# Substitutions in an antibody Fv modelled against an AlpA family regulator

The starting design is an antibody Fv that sits with both chains against its target, an AlpA family transcriptional regulator from Pseudomonadota. All structures and binding effects described here are computed, not measured.

Target sequence: MHSAVYLSDTAIAQRFQVSRATVWRWTRSVAFPKPIKLSVGCTRWRLADIEAWEQTRNTPGRRR

Starting design: VH: EVKLDETGGGLVQPGRPMKLSCVASGFDFEDYLMNWVRQSPEKGLEWVAQIHSEDDDSETYYSDSVKGRFTISRDDSKSSVYLQMNNLRVEDMGIYYCTGTQFADAYWGQGTSVTVSS VL: DVVMTQTPLSLPVSLGDQASISCRSSQSLVLSDGSINLRWYLQKPGQSPKVLIYKVSNRYYGVPDRFSGSGSGTDFTLKISRVEAEDLGVYFCSQSRNPLITFGGGTKLEIK

The predicted pose of the binder on its target:
């Protein structure tokens, strides 16, 4: 059994070198993984989902 | 085409102010953390300041060497980032680059030269 | 503060040689999620730095496969399998723990 790893918005922002606001903007898009609300004020993303998403973004830049 | 254009550099006497500007195009500017990084022969590449998006209250961070003297700001509607430099010292001399990061991307402008000399 | 130490300072090569550049951090760069934000840049004369490698080992778009990055924790390496004239310049490593960004001192790759 694997241990599921969950990331906060701050951890995702650190991972991708973006602001927290960018993480939330991405979350509103169709392509970015949806988080799990664990409790009031505790929203987390599964690391495995984040890793899968970042594999699809293995090229520079996005549509302008 | 991604482009970052720094302006505002030049010759300045110690103790005087100078303001740098950077105008960006070709990417979703609001999604990028913006930084100023400077380069000098004696110190190499040195991070100066970082600013988060306006939607995140534009949180700002500074290296210890410039805290209290420099102010970074951004205007996401103009795709611009600024650096107000007060009380300039000879040690601040160098080429100043604006840079933007998002995941794999690390875009740099061509830089603007700041010379601090009496 | 994280200090990034690059070796060698100067790396003379012949075209076609393999080159290896080392970058060492004063602290582990592993973030809470297990990732490492370590980049390699090339700065050619008169130009700004251009990213070659991100997250230790991933080549940025358009970077030839003769460039490879590796390492973990505190020790990182950039390898160039067959140096070409366009590869000459100064190589920098950098680490990013927002807001803190620090750079290595650089390695000049030059013809011997």
């Amino acid at each position: 059994m694997h241990s599921a790893v969950y990331l906060s918005d701050t951890a995702i922002a650190q991972r991708f070198q973006v602001s927290r606001a960018t993480v939330w903007r991405w979350t509103r898009s169709v392509a970015f993984p949806k988080p799990i609300k664990l409790s009031v004020g505790c929203t987390r993303w599964r690391l495995a989902d984040i890793e899968a998403w970042e594999q699809t973004r293995n090229t520079p830049g996005r549509r302008r | 085409e991604v482009k970052l254009d720094e302006t505002g550099g030049g010759l300045v006497q110690p103790g005087r102010p100078m303001k740098l500007s950077c105008v960006a195009s070709g990417f979703d500017f609001e999604d990028y953390l913006m930084n100023w990084v400077r380069q000098s022969p004696e110190k190499g590449l040195e991070w100066v300041a970082q600013i988060h998006s306006e939607d995140d209250d534009s949180e700002t961070y500074y290296s210890d060497s410039v805290k209290g003297r420099f102010t970074i700001s951004r205007d996401d509607s103009k795709s611009s980032v600024y650096l107000q430099m007060n009380n300039l010292r000879v040690e601040d001399m160098g080429i100043y680059y604006c840079t933007g990061t998002q995941f794999a991307d690390a875009y740099w402008g061509q830089g603007t030269s700041v010379t601090v000399s009496s | 503060d994280v200090v990034m130490t690059q070796t060698p300072l100067s790396l003379p090569v012949s075209l076609g040689d393999q080159a290896s550049i080392s970058c060492r951090s004063s602290q582990s760069l592993v973030l809470s999620d297990g990732s490492i934000n370590l980049r390699w840049y090339l700065q050619k004369p008169g130009q700004s730095p251009k990213v070659l490698i991100y997250k230790v080992s991933n080549r940025y778009y358009g970077v030839p496969d003769r460039f490879s990055g590796s390492g973990s924790g505190t020790d990182f390496t950039l390898k160039i399998s067959r140096v070409e004239a366009e590869d000459l310049g100064v190589y920098f490593c950098s680490q990013s723990r927002n807001p803190l960004i620090t750079f290595g001192g650089g390695t000049k790759l030059e013809i011997k």

Residues are numbered sequentially along each chain, not by an antibody scheme. The light chain covers target Gln14 and Arg15, and both chains meet at target Gln17. Heavy-chain CDR-H3 lies against target Phe16, Val18 and Trp26, while acidic residues in CDR-H1 and CDR-H2 pair with target Arg20 and Arg25. This design is the first template, the running best against which a trial is compared.

## 1. Heavy-chain Phe103Tyr and light-chain Leu31Glu

These two substitutions leave predicted binding about the same. Heavy-chain Tyr103 keeps the phenylalanine's packing on target Phe16, Glu54 and Arg57 and adds hydrogen bonds to Glu54 and Asn58. Light-chain Glu31 hydrogen-bonds to target Gln14, where leucine packs. The loss of the salt bridge between light-chain Lys55 and target Glu54 may help offset these gains. The template is unchanged.

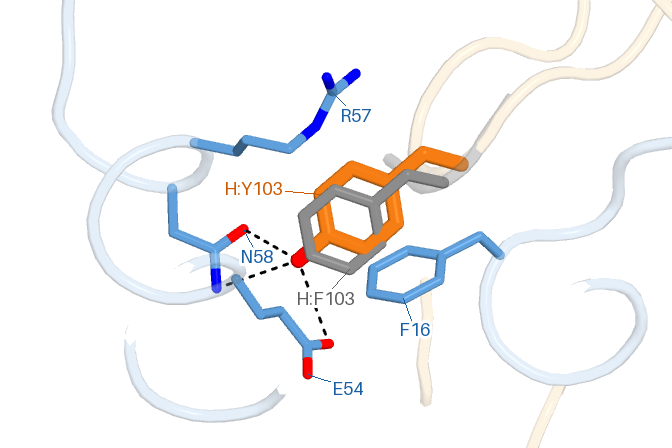
Heavy-chain Phe103Tyr is shown with the old side chain in gray, the new one in orange, and target Phe16, Glu54, Arg57 and Asn58 in blue. Only one of the repeated predictions is pictured each time, with dashes for its possible hydrogen bonds; the discussion ignores those that don't recur across predictions.

## 2. Heavy-chain Asp56Asn and Thr101Ile, light-chain Ser96Thr

This combination is predicted to stabilize the complex. In CDR-H2, heavy-chain Asn56 gives up a salt bridge with target Arg20 but rests against Ser19 and bonds to the Ala21 backbone. Heavy-chain Ile101 and light-chain Thr96 both lose hydrogen bonds to target Gln17, though the threonine still lies against it.

Elsewhere, heavy-chain His52 and Ser53 gain hydrogen bonds to target Ser19, and heavy-chain Asp31 gains one to target Trp26. A closer polar fit around Ser19 may outweigh the losses, but no single substitution can be credited. All three enter the template.

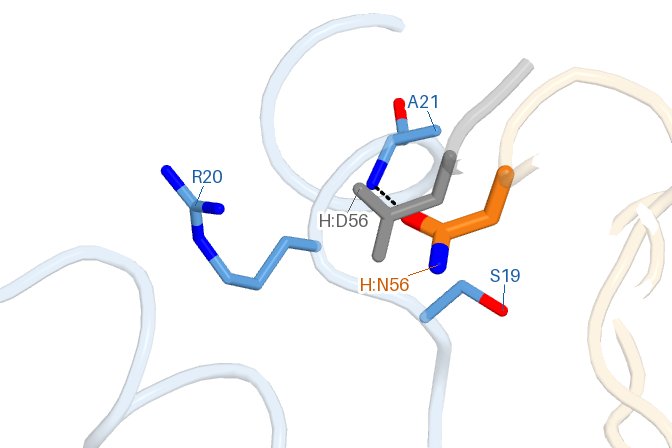
Heavy-chain Asp56Asn is shown beside target Ser19, Arg20 and Ala21.

## 3. Heavy-chain Leu33Val and light-chain Asp33Asn

The pair is computed to be roughly neutral. Heavy-chain Leu33 spans target Gln17, Val18 and Ser19, whereas the shorter valine reaches only Val18, and heavy-chain Ile101 now contacts Gln17. Light-chain Asn33 replaces a salt bridge to target Arg15 with hydrogen bonds to that residue and the Ala11 backbone. The new contacts appear to compensate for the old, and neither substitution is kept.

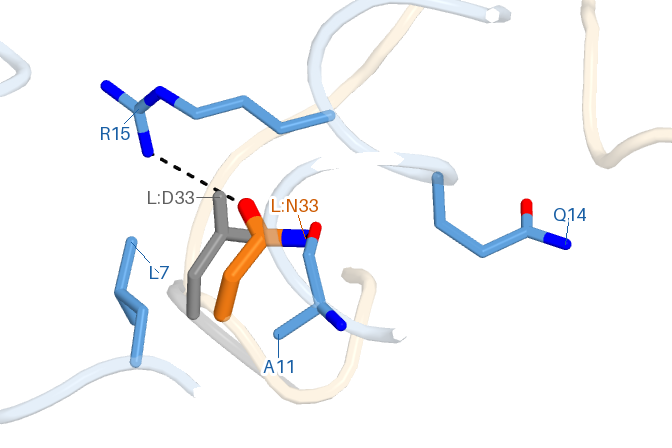
Light-chain Asp33Asn is shown among target Leu7, Ala11, Gln14 and Arg15.

## 4. Light-chain Leu31Ile, Ser35Met and Tyr61Phe

With these substitutions, the modelled interaction is essentially unchanged. Light-chain Ile31 preserves the contact with target Gln14, Met35 lies along target Arg15, which serine only grazes, and Phe61 adds target Thr59 to the existing Pro60 contact. A backbone hydrogen bond from light-chain Asn98 to target Gln14 disappears. Extra nonpolar contact here seems to offer little net benefit, and the template stands.

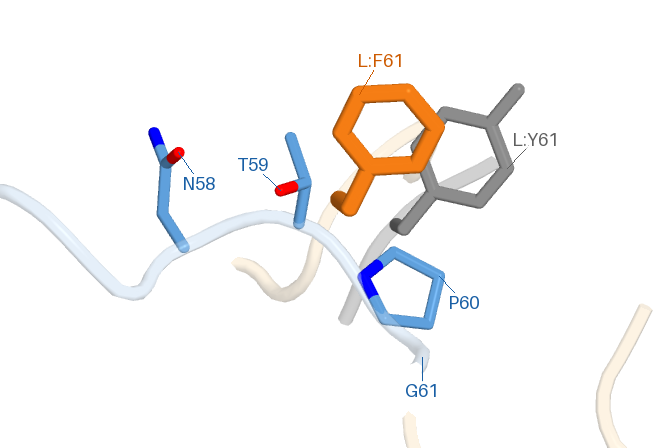
Light-chain Tyr61Phe is shown beside target Asn58, Thr59, Pro60 and Gly61.

## 5. Heavy-chain Asp31Tyr, His52Thr and Ile101Asn

Predicted binding is much weaker for this set, and the variant cannot be placed reliably on the target. In the template, heavy-chain Asp31 forms a salt bridge with target Arg25 and a hydrogen bond with Trp26. Heavy-chain His52 bonds to target Ser19, while heavy-chain Ile101 makes only marginal contact. Replacing a small acid with a bulky neutral ring plausibly disrupts this network, although the other changes may contribute. The set is discarded.

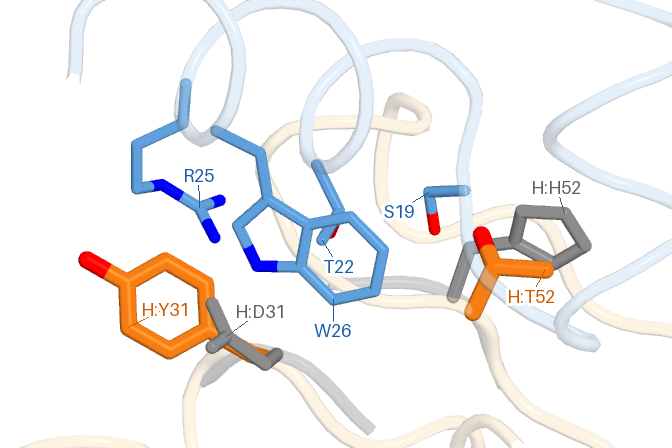
Heavy-chain Asp31Tyr and His52Thr are laid onto the template's pose near target Ser19, Thr22, Arg25 and Trp26.

## 6. Heavy-chain Leu33Met and Asp55Ile

These substitutions are computed to be unfavorable. Heavy-chain Met33 touches the same three target residues as leucine. Heavy-chain Ile55 contacts target Ala21 and Arg25 but cannot reproduce the aspartate's salt bridge to Arg25, and heavy-chain His52 and Ser53 each lose a hydrogen bond to target Ser19. These polar losses probably outweigh a new salt bridge between heavy-chain Glu30 and target Arg64. The template is retained.

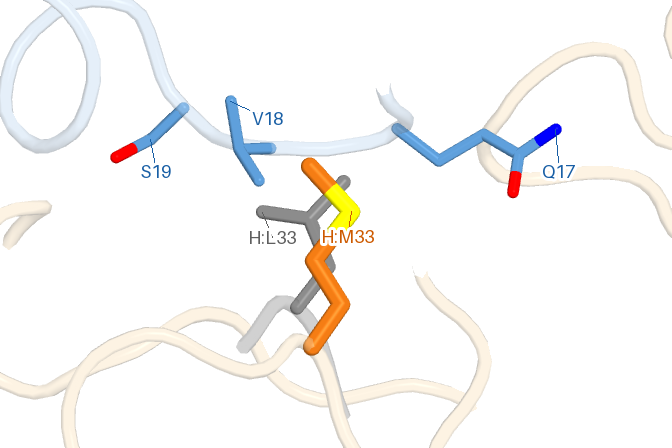
Heavy-chain Leu33Met is shown against target Gln17, Val18 and Ser19.

## 7. Heavy-chain Glu30Asp and Ser53Asn

The modelled interaction gets stronger with this pair. Heavy-chain Glu30 only brushes target Thr22 and Arg25 in the template, whereas the shorter aspartate forms salt bridges with both Arg25 and Arg64. Heavy-chain Asp28 and Asp31 also gain salt bridges to target Arg64. Heavy-chain Asn53 bonds to target Ser19 and Thr22, where serine bonds to Ser19 alone.

A compact acidic cluster in CDR-H1 appears to suit the target's arginine-rich C-terminal tail, though the two substitutions are not tested separately. Both are carried forward.

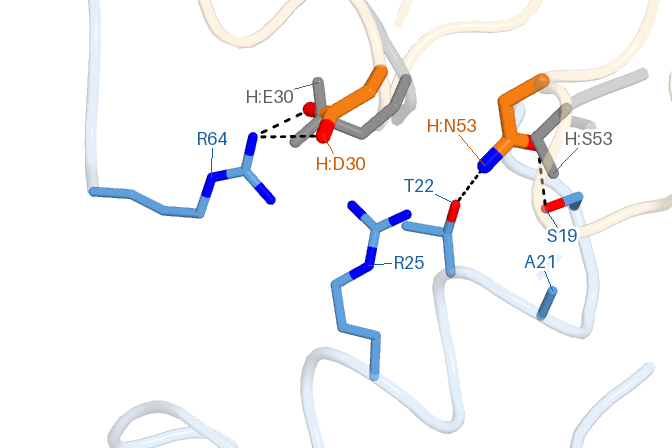
Heavy-chain Ser53Asn and Glu30Asp are shown with target Ser19, Ala21, Thr22, Arg25 and Arg64.

## 8. Heavy-chain Asp30Leu and light-chain Ser35Ile

Together these are predicted to destabilize the complex. Heavy-chain Leu30 has no charge to pair with target Arg25 and Arg64, and heavy-chain Gly26, Phe27 and Asp28 lose polar contacts with target Arg62. Light-chain Ile35 gains packing against target Arg15, as methionine does in trial 4. The loosened hold of CDR-H1 is the likelier cause, and neither substitution is adopted.

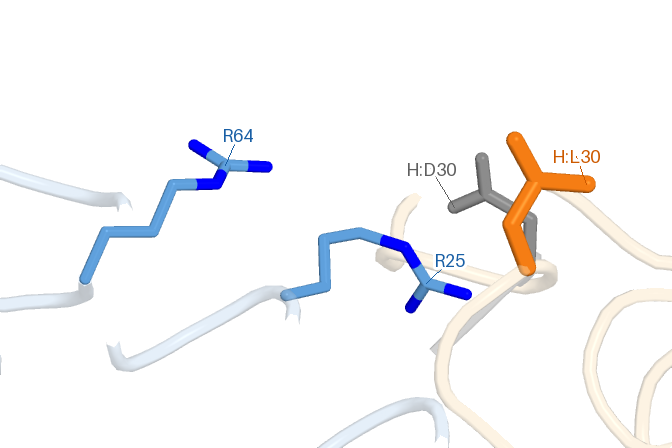
Heavy-chain Asp30Leu is shown near target Arg25 and Arg64.

## 9. Heavy-chain Asp28Gln and Gln102Glu, light-chain Asn37Val

This set is computed to be highly unfavorable, with no dependable bound structure. The template suggests three possible costs. Neutralizing heavy-chain Asp28 would remove salt bridges to target Arg62 and Arg64. Heavy-chain Glu102 would put a charge against the largely nonpolar target Val18 and Trp26. Light-chain Val37 lacks the amide with which asparagine can bond to target Gln17 and the backbone of Gln14 and Arg15. Their shares cannot be separated, and the template stays.

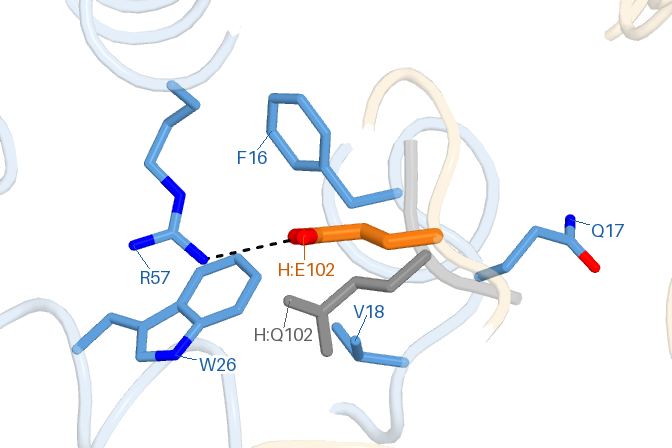
Heavy-chain Gln102Glu is shown with target Phe16, Gln17, Val18, Trp26 and Arg57.

## 10. Heavy-chain Phe103His and light-chain Tyr60Ser

Predicted binding is weaker with these two changes. Heavy-chain His103 keeps the backbone hydrogen bonds and the packing on target Phe16, but its smaller, more polar ring loses contact with Glu54. Light-chain Ser60 loses the tyrosine's glancing contact with target Pro60. Reduced packing may matter, but CDR-H1 also loses bonds to target Arg62, which the local contacts do not explain. Both changes are dropped.

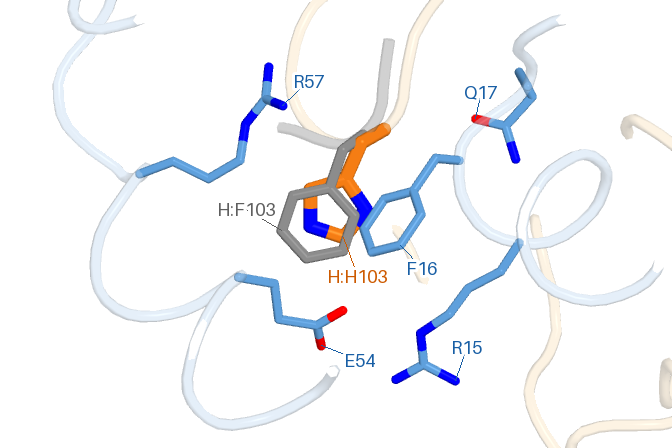
Heavy-chain Phe103His is shown among target Arg15, Phe16, Gln17, Glu54 and Arg57.

## 11. Heavy-chain Phe27Asp and Asp31Ile, light-chain Leu31Ser

With this trio, the modelled interaction gets far weaker and its geometry is uncertain. As in trial 5, heavy-chain position 31 loses its acid, which now pairs with both target Arg25 and Arg64. Heavy-chain Phe27 meets target Arg62 through its backbone, so its ring may instead support the loop's shape. Light-chain Ser31 would offer target Gln14 less surface than leucine. Any of these could contribute, and none is kept.

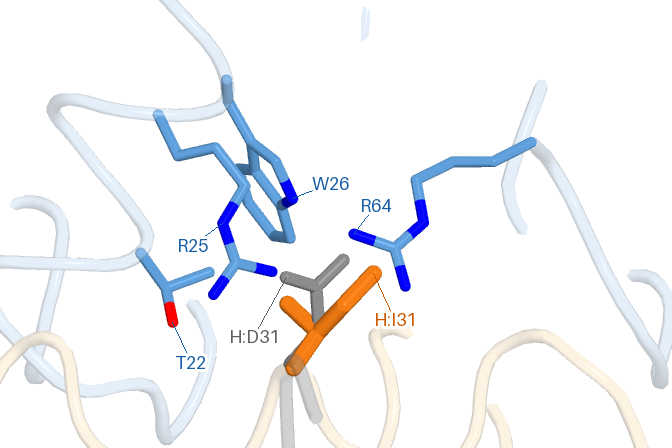
Heavy-chain Asp31Ile is laid onto the template's pose beside target Thr22, Arg25, Trp26 and Arg64.

## 12. Heavy-chain Gly26Ser and Ala104Gly, light-chain Thr96Ala

These substitutions are predicted to destabilize the complex. Heavy-chain Ser26 loses glycine's backbone hydrogen bond with target Arg62, perhaps because that bond needs a conformation easier for glycine. Heavy-chain Asp28 trades its salt bridge with target Arg62 for one with Arg63. Heavy-chain position 104 remains marginal, while light-chain Ala96 loses most of the threonine's contact with target Gln17. The template is unchanged.

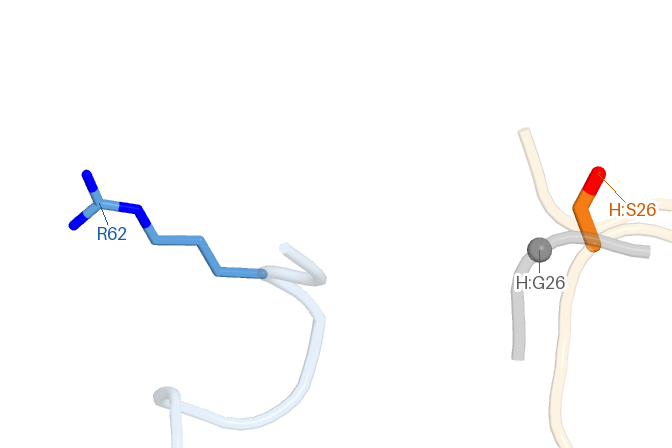
Heavy-chain Gly26Ser is shown next to target Arg62.

## 13. Heavy-chain Leu33Arg and Ile101Thr

Predicted binding is far weaker for this pair, and no trustworthy pose emerges. Heavy-chain Thr101 restores the starting residue at a position where isoleucine scarcely reaches target Gln17. Suspicion therefore falls mainly on heavy-chain Arg33, which would force a long, positive side chain into leucine's place against target Gln17, Val18 and Ser19. Neither substitution is carried forward.

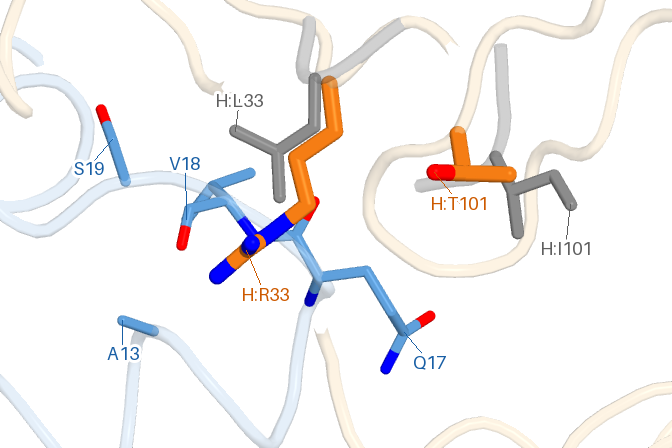
Heavy-chain Leu33Arg and Ile101Thr are laid onto the template's pose with target Ala13, Gln17, Val18 and Ser19.

## 14. Heavy-chain Asn53Thr and light-chain Asn37Gln

This pair leaves predicted binding about level. Heavy-chain Thr53 bonds to target Ser19 but no longer to Thr22. Light-chain Gln37 keeps the bond to the target Arg15 backbone and gives up those to Gln14 and Gln17. Heavy-chain His52 regains its bond to target Ser19, while two CDR-H1 salt bridges disappear. The contacts do not readily explain why these losses are tolerated. The template stands.

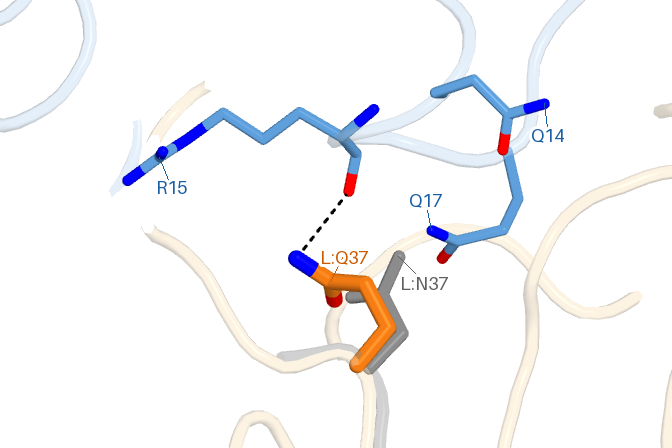
Light-chain Asn37Gln is shown beside target Gln14, Arg15 and Gln17.

## 15. Heavy-chain Asp28Glu and Asp105Asn

These substitutions are computed to be strongly unfavorable. In the template, heavy-chain Asp28 pairs with target Arg62 and Arg64, and heavy-chain Asp105 with target Arg63. Neither replacement holds a lasting contact, and heavy-chain Asp30 also loses its salt bridge to target Arg25. Because glutamate retains the charge, side-chain length may matter at position 28, although the charge removed at position 105 could also be responsible. The pair is not adopted.

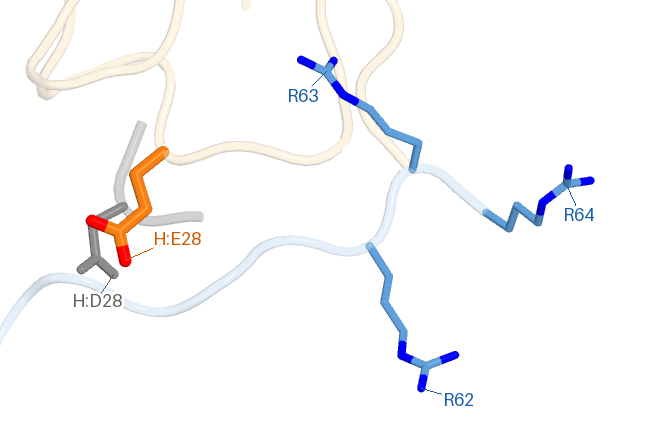
Heavy-chain Asp28Glu is shown with target Arg62, Arg63 and Arg64.

## Final design

The best design comes from trial 7 and has stronger predicted binding than the start, with a confidently modelled interface. It carries heavy-chain Glu30Asp, Ser53Asn, Asp56Asn and Thr101Ile, and light-chain Ser96Thr.

Final sequence: VH: EVKLDETGGGLVQPGRPMKLSCVASGFDFDDYLMNWVRQSPEKGLEWVAQIHNEDNDSETYYSDSVKGRFTISRDDSKSSVYLQMNNLRVEDMGIYYCTGIQFADAYWGQGTSVTVSS VL: DVVMTQTPLSLPVSLGDQASISCRSSQSLVLSDGSINLRWYLQKPGQSPKVLIYKVSNRYYGVPDRFSGSGSGTDFTLKISRVEAEDLGVYFCSQTRNPLITFGGGTKLEIK

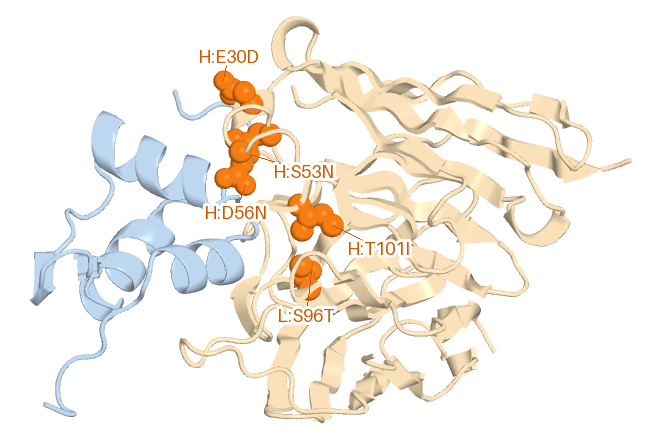
The final complex is shown with the target in pale blue, the binder in pale orange, and side chains that differ from the start as orange spheres.

## What the target wants from a binder

The predictions favor short acidic side chains facing target Arg25 and the Arg62 to Arg64 tail, supplied by aspartates at heavy-chain positions 28, 30, 31, 55 and 105. Heavy-chain Gly26 and Phe27 add backbone bonds to that tail. Around target Ser19 to Thr22, small neutral hydrogen-bonding residues suit heavy-chain positions 53 and 56. The central patch of target Phe16, Val18 and Trp26 favors uncharged packing: an aliphatic residue at heavy-chain position 33, glutamine at 102, and phenylalanine or tyrosine at 103. The light-chain contacts near target Gln14 and Arg15 tolerate several substitutions without a predicted gain.

Since every trial combines substitutions, these preferences are inferences. They argue against replacing the heavy-chain aspartates above with hydrophobic residues, placing charge against the central patch, or assuming that glutamate or asparagine can stand in for aspartate at the target's tail.